An antibody Fv against a plant U-box domain

The starting design was an antibody Fv that sat across the loops and a neighbouring helix of its target, the U-box domain of putative U-box domain-containing protein 58 from Arabidopsis thaliana. All structures and effects on binding were predicted by computation, not measured.

Target sequence: QPPSSFFCPITQEVMKDPHFAADGFTYEAESIRKWLSTGHQTSPMTNLRLSHLTLVPNRALRSAIEELV

Starting design: VH: QITLKESGPTLVKPTQTLTLTCTFSGFSLSDEFVGVSWIRQPPGKALEWLASIKSNDKKRNNPSLKSRLTVTKDTSKNQVVLTMTNMDPVDTATYYCARIDASVGGPGAFDIWGQGTLVTVSS VL: DIQMTQSPSSLSTSVGDRVTITCRASQDYIYRYAWYQQKPGKAPKLLIYALRFLQSGVASRFSGSGSGTDFTFTISSLQPEDVATYFCQQGSPRSYTFGQGTKLEIK

The predicted pose of the binder on its target:
Amino acid sequence: QPPSSFFCPITQEVMKDPHFAADGFTYEAESIRKWLSTGHQTSPMTNLRLSHLTLVPNRALRSAIEELV
Amino acid sequence: QITLKESGPTLVKPTQTLTLTCTFSGFSLSDEFVGVSWIRQPPGKALEWLASIKSNDKKRNNPSLKSRLTVTKDTSKNQVVLTMTNMDPVDTATYYCARIDASVGGPGAFDIWGQGTLVTVSS
Amino acid sequence: DIQMTQSPSSLSTSVGDRVTITCRASQDYIYRYAWYQQKPGKAPKLLIYALRFLQSGVASRFSGSGSGTDFTFTISSLQPEDVATYFCQQGSPRSYTFGQGTKLEIK
């Protein structure tokens, strides 16, 4: 069973391209980009305003997910 | 105005399969931010999440019940259908359908609920 | 999965009093907490989402807070219409889990 940390909070699926947001949580890149592009400037997890909108690849998590499948 | 309404049989016998339909209006299953879920509540007891479905046909089932549950959608009719096999008297509950809209109540909360339908499982 | 332990199971207090209900989650990384009000024979109504944000149309006397695994729902000044059962809920990526509920009554 995949760990819960492998699942995107938005899509609720195992991530393919995990990215960090400013809130310290990791999301599926396409989903968090869409969230931000629709005008949201808040964390999907906390509803608090994000300090910046830059997304960074979570390479360690991506490697862990790829080892599972 | 956003509504959801549950429909289906109110009495089933043990071992039978329950099929419930959630018909909704005022929104559509348009993207990964909107989903419809089934949640039940046995009389006088806690709510129990059963299953969820989103626009991409990805399904989430409660792992304790996963072999018994199927959830499907018909987007042309704005309907989500729950099928639950091998019903038992312990499954007697009010069954709700409810919406998640991440833009409104965040990805983890159910912002609009149907009125619920009581399903009694009895021989 | 994540278990929610809610306390107290019932509470009887007076109009105007401050009401506090708590939930404890079995795991520590969840900010997707919600609180619901349910009156007899009715569906739950969402009051608080994402730990502390009021749903649209919900009175400002309701609030949520918490840190770690401990989460608190507060009614700052109890009104007669607040008699109901209250539930906490967590929304992890894999599942949704509800507390057992707190039945709130007026003395």

Numbering is sequential along each chain. Binder residues are marked heavy or light, and unmarked residues belong to the target. Heavy F33 lay against I10, K34 and W35, heavy E32 formed a salt bridge with K34, and heavy K54 hydrogen-bonded to the backbone of I10. The light chain covered the target's N-terminal stretch, F25 and the loop around T46.

With S to E at heavy position 103, R to S at light position 52 and R to L at light position 94, the predicted association seemed to hold. The glutamate gained W35 and a hydrogen bond to H40, while the leucine kept S4 and F7 but lost arginine's bond to the P2 backbone. The serine gave up only a glancing contact with L48. Gains and losses may have cancelled, and the start remained the running best.

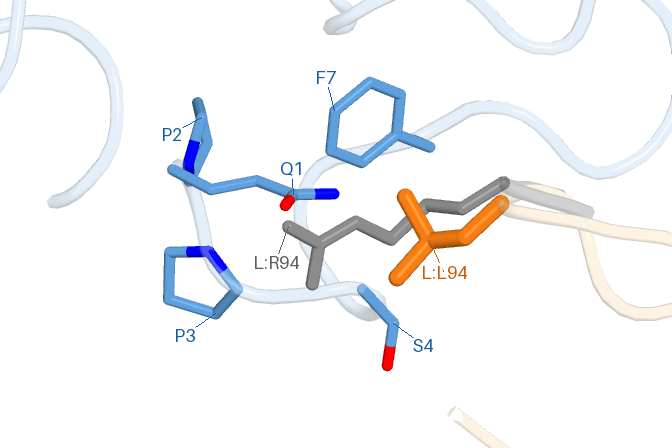
R to L at light position 94 near P2, S4 and F7, with the old side chain gray, the new one orange and target residues blue. In every panel, a dashed line is a polar contact in that particular model; the text counts only contacts that most of the models share.

According to the prediction, E to P at heavy position 32 made the binder far worse at holding the target. The glutamate had touched T11, bonded to S31 and paired with K34. Proline lacks that polar chemistry and constrains the backbone, a plausible cause, although the variant could not be placed reliably.

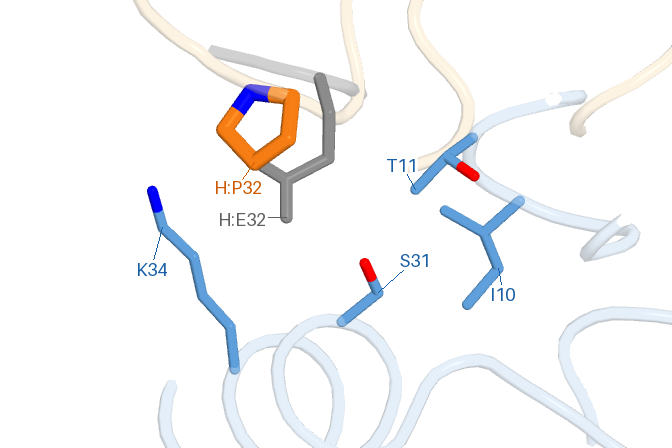
E to P at heavy position 32, with T11, S31 and K34.

For the variant combining E to P at heavy position 32, S to Y at heavy 55 and S to E at heavy 103, expected binding was weaker than the running best's. The proline touched K34 without a salt bridge, the tyrosine found no lasting partner, and the new glutamate bonded to H40. Heavy K54 also lost its bond to I10.

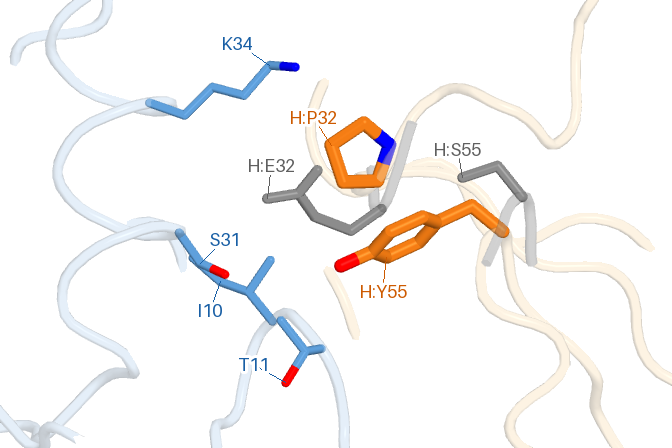
E to P at heavy position 32 and S to Y at heavy 55, with I10, S31 and K34.

With K to L at heavy position 54, modelled recognition was far poorer than in the running best. No dependable arrangement emerged, but a leucine side chain cannot donate lysine's hydrogen bond to the I10 backbone, which may explain the loss.

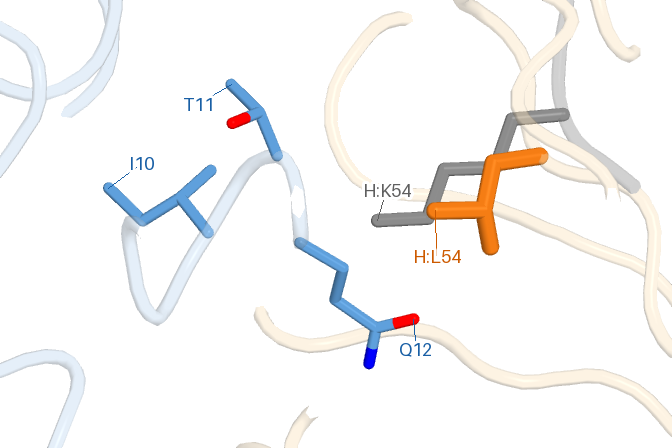
K to L at heavy position 54, with I10, T11 and Q12.

With Y to E at light position 29, F to N at light 53 and R to L at light 94, the binder was expected to bind more tightly. The glutamate grazed S4, where tyrosine had made no stable contact. The asparagine exchanged packing on N47 and L48 for a hydrogen bond to the T46 backbone, and the leucine lay against Q1 and F7 without the P2 bond. An amide suits exposed backbone and leucine suits an aromatic ring, but no replacement could be credited alone. All three were carried forward.

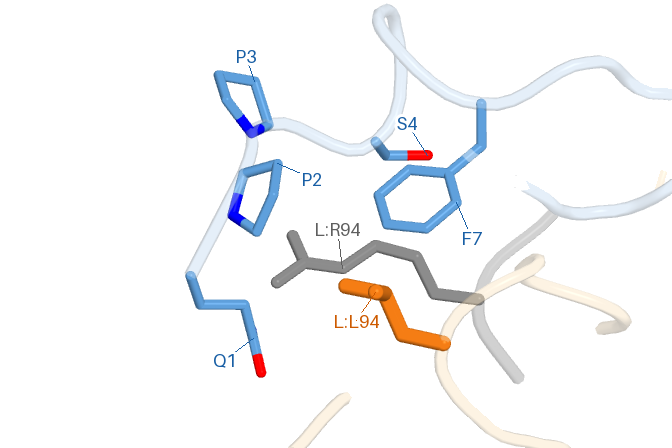
R to L at light position 94, with Q1, P2, S4 and F7.

Carrying K to V at heavy position 58, S to E at heavy 103 and I to R at light 30, the binder was improved in predicted binding. The valine kept E13 and added Q12, while the arginine lay on F25 as isoleucine had. Serine had touched W35, and the longer glutamate also reached H40 and hydrogen-bonded to it. This variant became the running best.

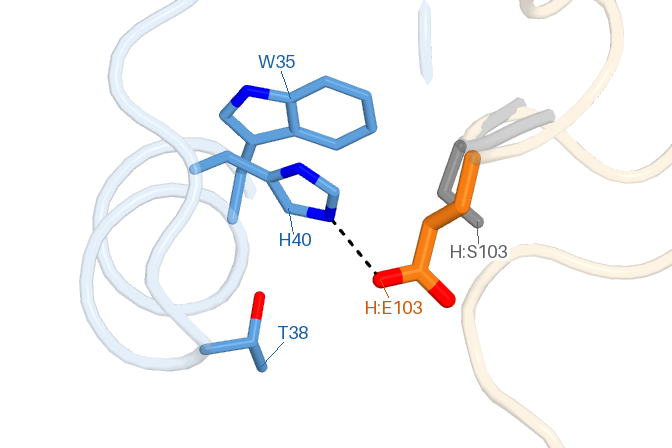
S to E at heavy position 103, with W35, T38 and H40.

With V to A at heavy position 104, the computed association seemed to deteriorate. Neither residue contacted the target consistently, yet heavy E32 lost its salt bridge and heavy K54 its bond to I10. The valine may have acted indirectly, by supporting loop shape.

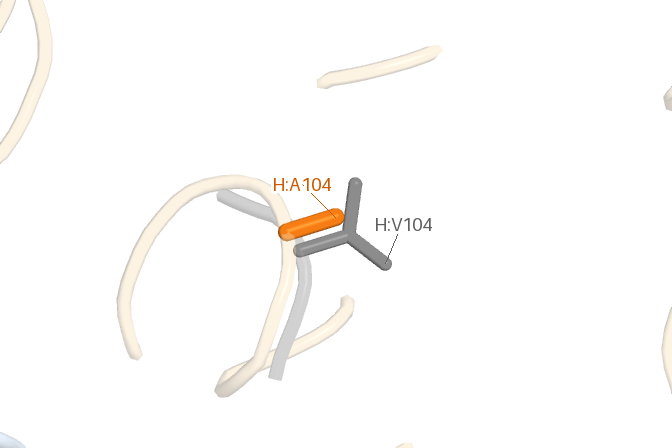
V to A at heavy position 104, with no target residue close enough to show.

According to the prediction, V to K at heavy position 58, E to D at heavy 103 and R to I at light 30 made the binder worse at holding the target. The shorter aspartate kept the H40 bond but no longer packed against W35 or H40. The lysine lost Q12 and the isoleucine stayed on F25. Heavy E32 and heavy K54 also lost their bonds to K34 and I10, leaving several possible causes.

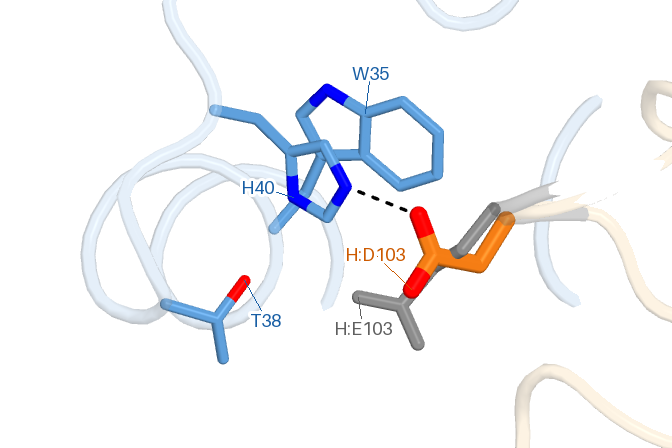
E to D at heavy position 103, with W35, T38 and H40.

For the variant with E to D at heavy position 32, K to Y at heavy 54 and R to I at light 30, expected binding was far weaker than the running best's. The old residues had engaged K34, the I10 backbone and F25, respectively, and the new ones could not be located with confidence. A shortened acid and a bulky ring may have disturbed the two polar anchors.

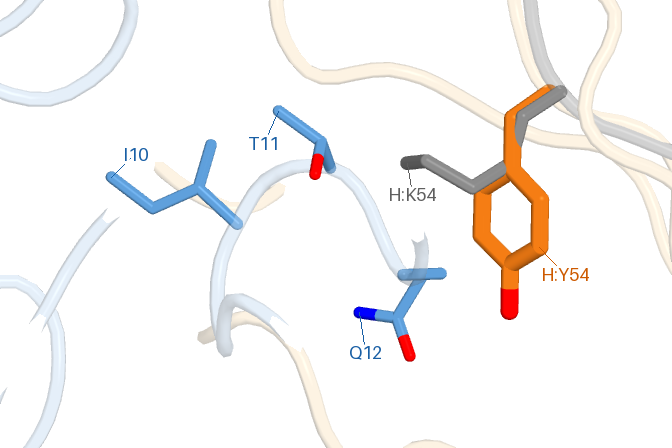
K to Y at heavy position 54, with I10, T11 and Q12.

With E to S at heavy position 103, predicted recognition was slightly poorer. Serine still touched W35 and H40 but made no hydrogen bond, suggesting that the glutamate's own contribution was modest.

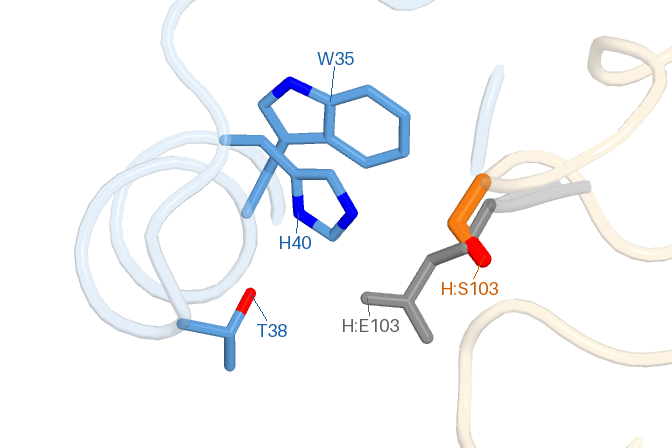
E to S at heavy position 103, with W35, T38 and H40.

With V to K at heavy position 58, E to D at heavy 103 and L to R at light 94, the binder was expected to bind less tightly. The lysine formed a salt bridge with E13, and the arginine bonded to P2 and S4. However, the lysine left Q12, the aspartate left W35 and the arginine left F7. Added polar bonds apparently did not repay the lost packing.

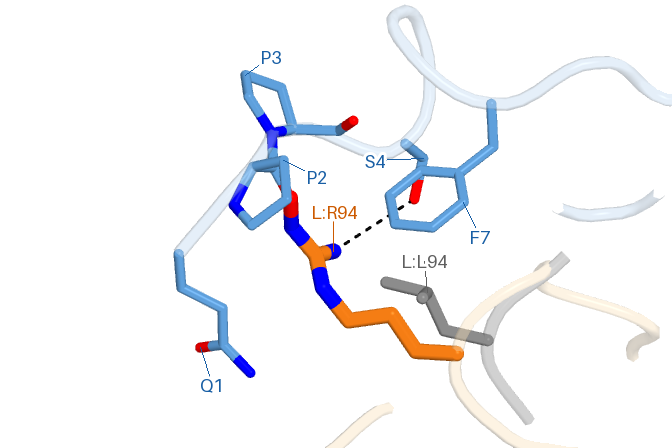
L to R at light position 94, with P2, S4 and F7.

Carrying E to D at heavy position 32, R to I at light 30 and L to K at light 94, the binder was greatly impaired in modelled binding. The K34 salt bridge and the contacts with F25, S4 and F7 all survived, and the lysine added a bond to P2, so local contacts did not explain the decline. Elsewhere, heavy K54 and heavy N56 lost their bonds to the backbone of I10 and T11, which may have mattered.

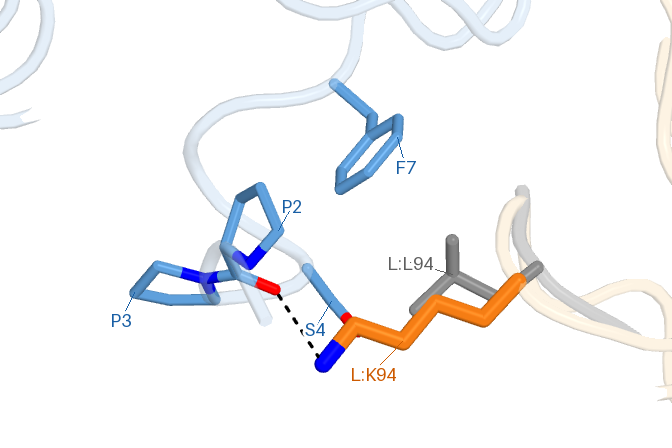
L to K at light position 94, with P2, P3, S4 and F7.

With E to T at heavy position 103, the predicted association seemed to hold. Threonine packed against W35 and H40 without the hydrogen bond. Its extra methyl group may have supplied packing that serine lacked, making a charge unnecessary. The glutamate was retained.

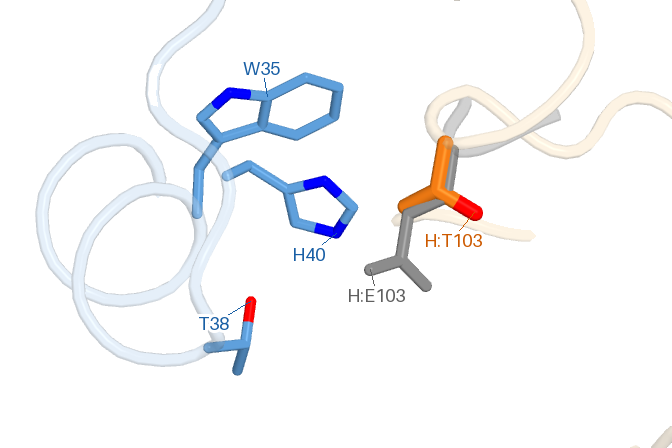
E to T at heavy position 103, with W35, T38 and H40.

According to the prediction, A to I at heavy position 102 made the binder better at holding the target. Alanine had only brushed W35, whereas isoleucine reached I10, W35 and P44. The larger side chain probably filled an underused hydrophobic patch, and this single replacement joined the running best.

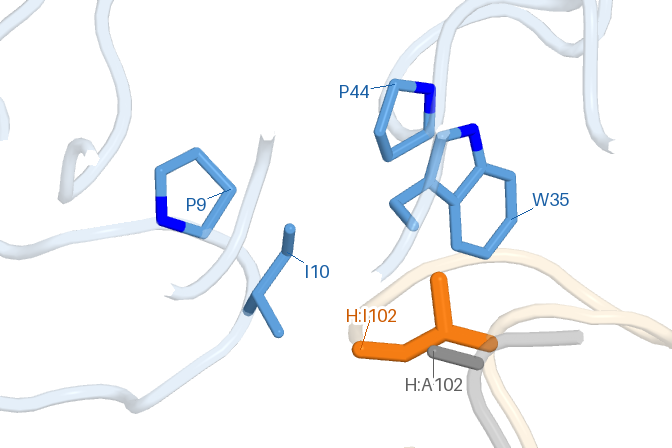
A to I at heavy position 102, with P9, I10, W35 and P44.

For the variant with Y to K at light position 31, expected binding was on par with the running best's. Lysine kept F25 but lost M45 and T46, perhaps offset by a new bond from light R30 to the G24 backbone. It was not adopted.

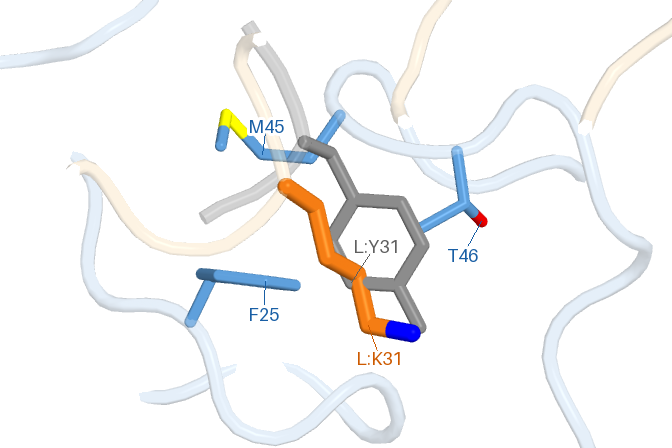
Y to K at light position 31, with F25, M45 and T46.

With S to H at light position 92, computed recognition was poorer than in the running best. Serine had scarcely reached Q12, and histidine settled against S4. Light E29 lost its bond to S4 and light P93 its backbone bond to Q12, suggesting that the ring disturbed its neighbours.

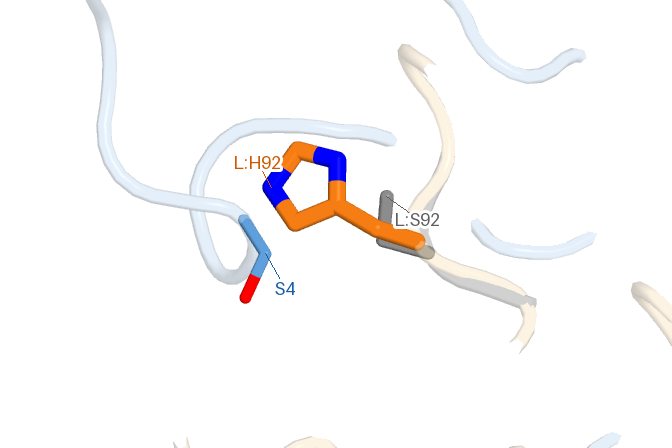
S to H at light position 92, with S4.

With K to R at heavy position 54, S to W at heavy 55 and Y to V at light 33, the binder was expected to bind about as tightly. Arginine, a flexible cationic donor like lysine, preserved the bond to the I10 backbone, which may be why it was tolerated. The tryptophan added contact with I10, and light position 33 remained without a steady partner. None was carried forward.

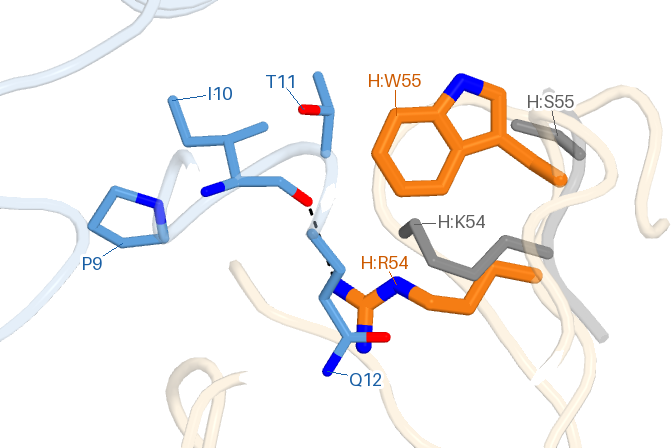
K to R at heavy position 54 and S to W at heavy 55, with I10, T11 and Q12.

Carrying G to V at heavy position 106, S to H at light 92 and P to Y at light 93, the binder was impaired in predicted binding. Where glycine had skimmed P44, valine met P9, P44 and M45 and made a backbone bond. The tyrosine added S4, and the histidine made no lasting contact. Meanwhile heavy I102 left I10 and heavy K54 left T11 and Q12, so new contacts seemed to come at the cost of established ones.

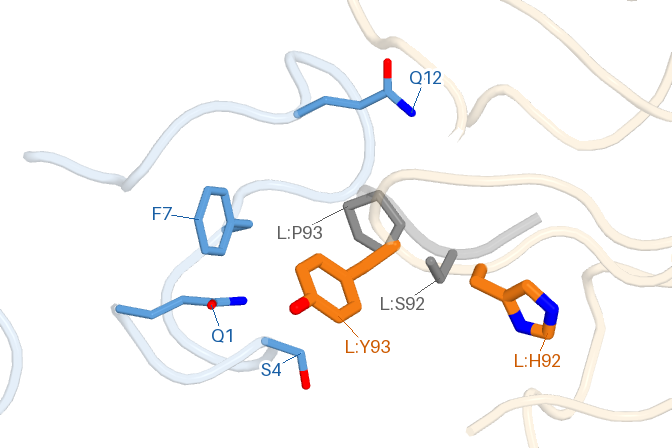
P to Y at light position 93 and S to H at light 92, with S4, F7 and Q12.

With P to T at light position 93, the modelled association seemed to hold. Threonine kept both the F7 contact and the backbone bond to Q12, which apparently did not require proline's ring. The running best was unchanged.

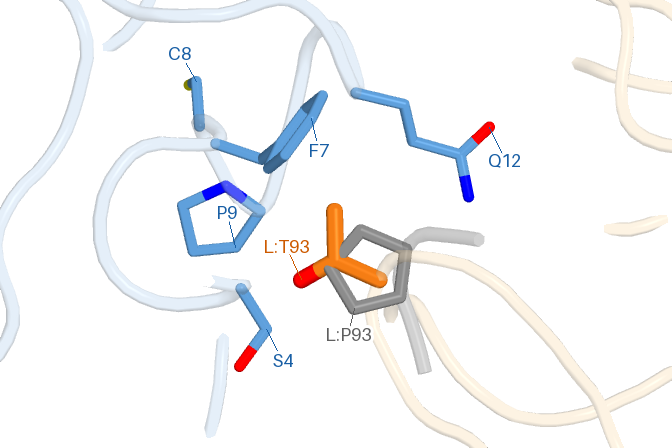
P to T at light position 93, with S4, F7 and Q12.

The best design overall was the variant that introduced heavy I102. It also carried heavy V58 and heavy E103, along with E29, R30, N53 and L94 in the light chain. It was predicted to bind far better than the start, through a confidently modelled interface.

Final design: VH: QITLKESGPTLVKPTQTLTLTCTFSGFSLSDEFVGVSWIRQPPGKALEWLASIKSNDVKRNNPSLKSRLTVTKDTSKNQVVLTMTNMDPVDTATYYCARIDIEVGGPGAFDIWGQGTLVTVSS VL: DIQMTQSPSSLSTSVGDRVTITCRASQDERYRYAWYQQKPGKAPKLLIYALRNLQSGVASRFSGSGSGTDFTFTISSLQPEDVATYFCQQGSPLSYTFGQGTKLEIK

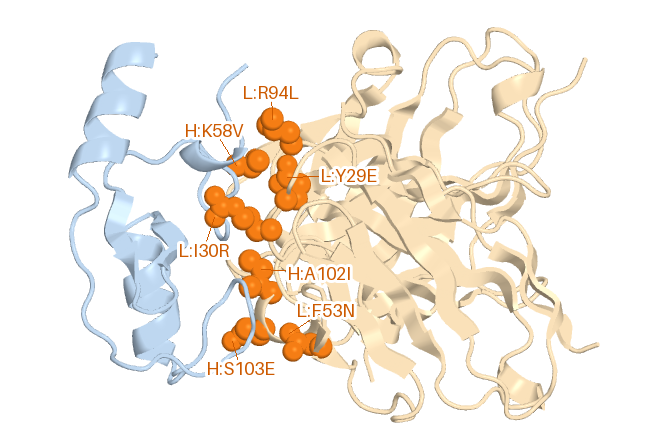
The final complex, with the target pale blue, the binder pale orange and side chains that differ from the start as orange spheres.

The predictions favored hydrophobic cover for I10, W35 and P44, supplied by isoleucine at heavy 102 together with heavy F33. Around this patch they favored glutamate at heavy 32 facing K34, lysine or arginine at heavy 54 donating to the I10 backbone, and glutamate or threonine at heavy 103 against W35 and H40. Leucine at light 94 on F7, asparagine at light 53 by the T46 backbone and valine at heavy 58 by E13 were supported only in combinations. Light positions 31 and 93 each tolerated an alternative.

The replacements to avoid, by the same predictions, were proline at heavy 32, leucine at heavy 54, alanine at heavy 104 and histidine at light 92. Aspartate at heavy 32 or 103 and tyrosine at heavy 54 appeared only in combinations that fared worse. Added contacts were generally not favored when the heavy chain's hold on I10, T11 and Q12 loosened with them.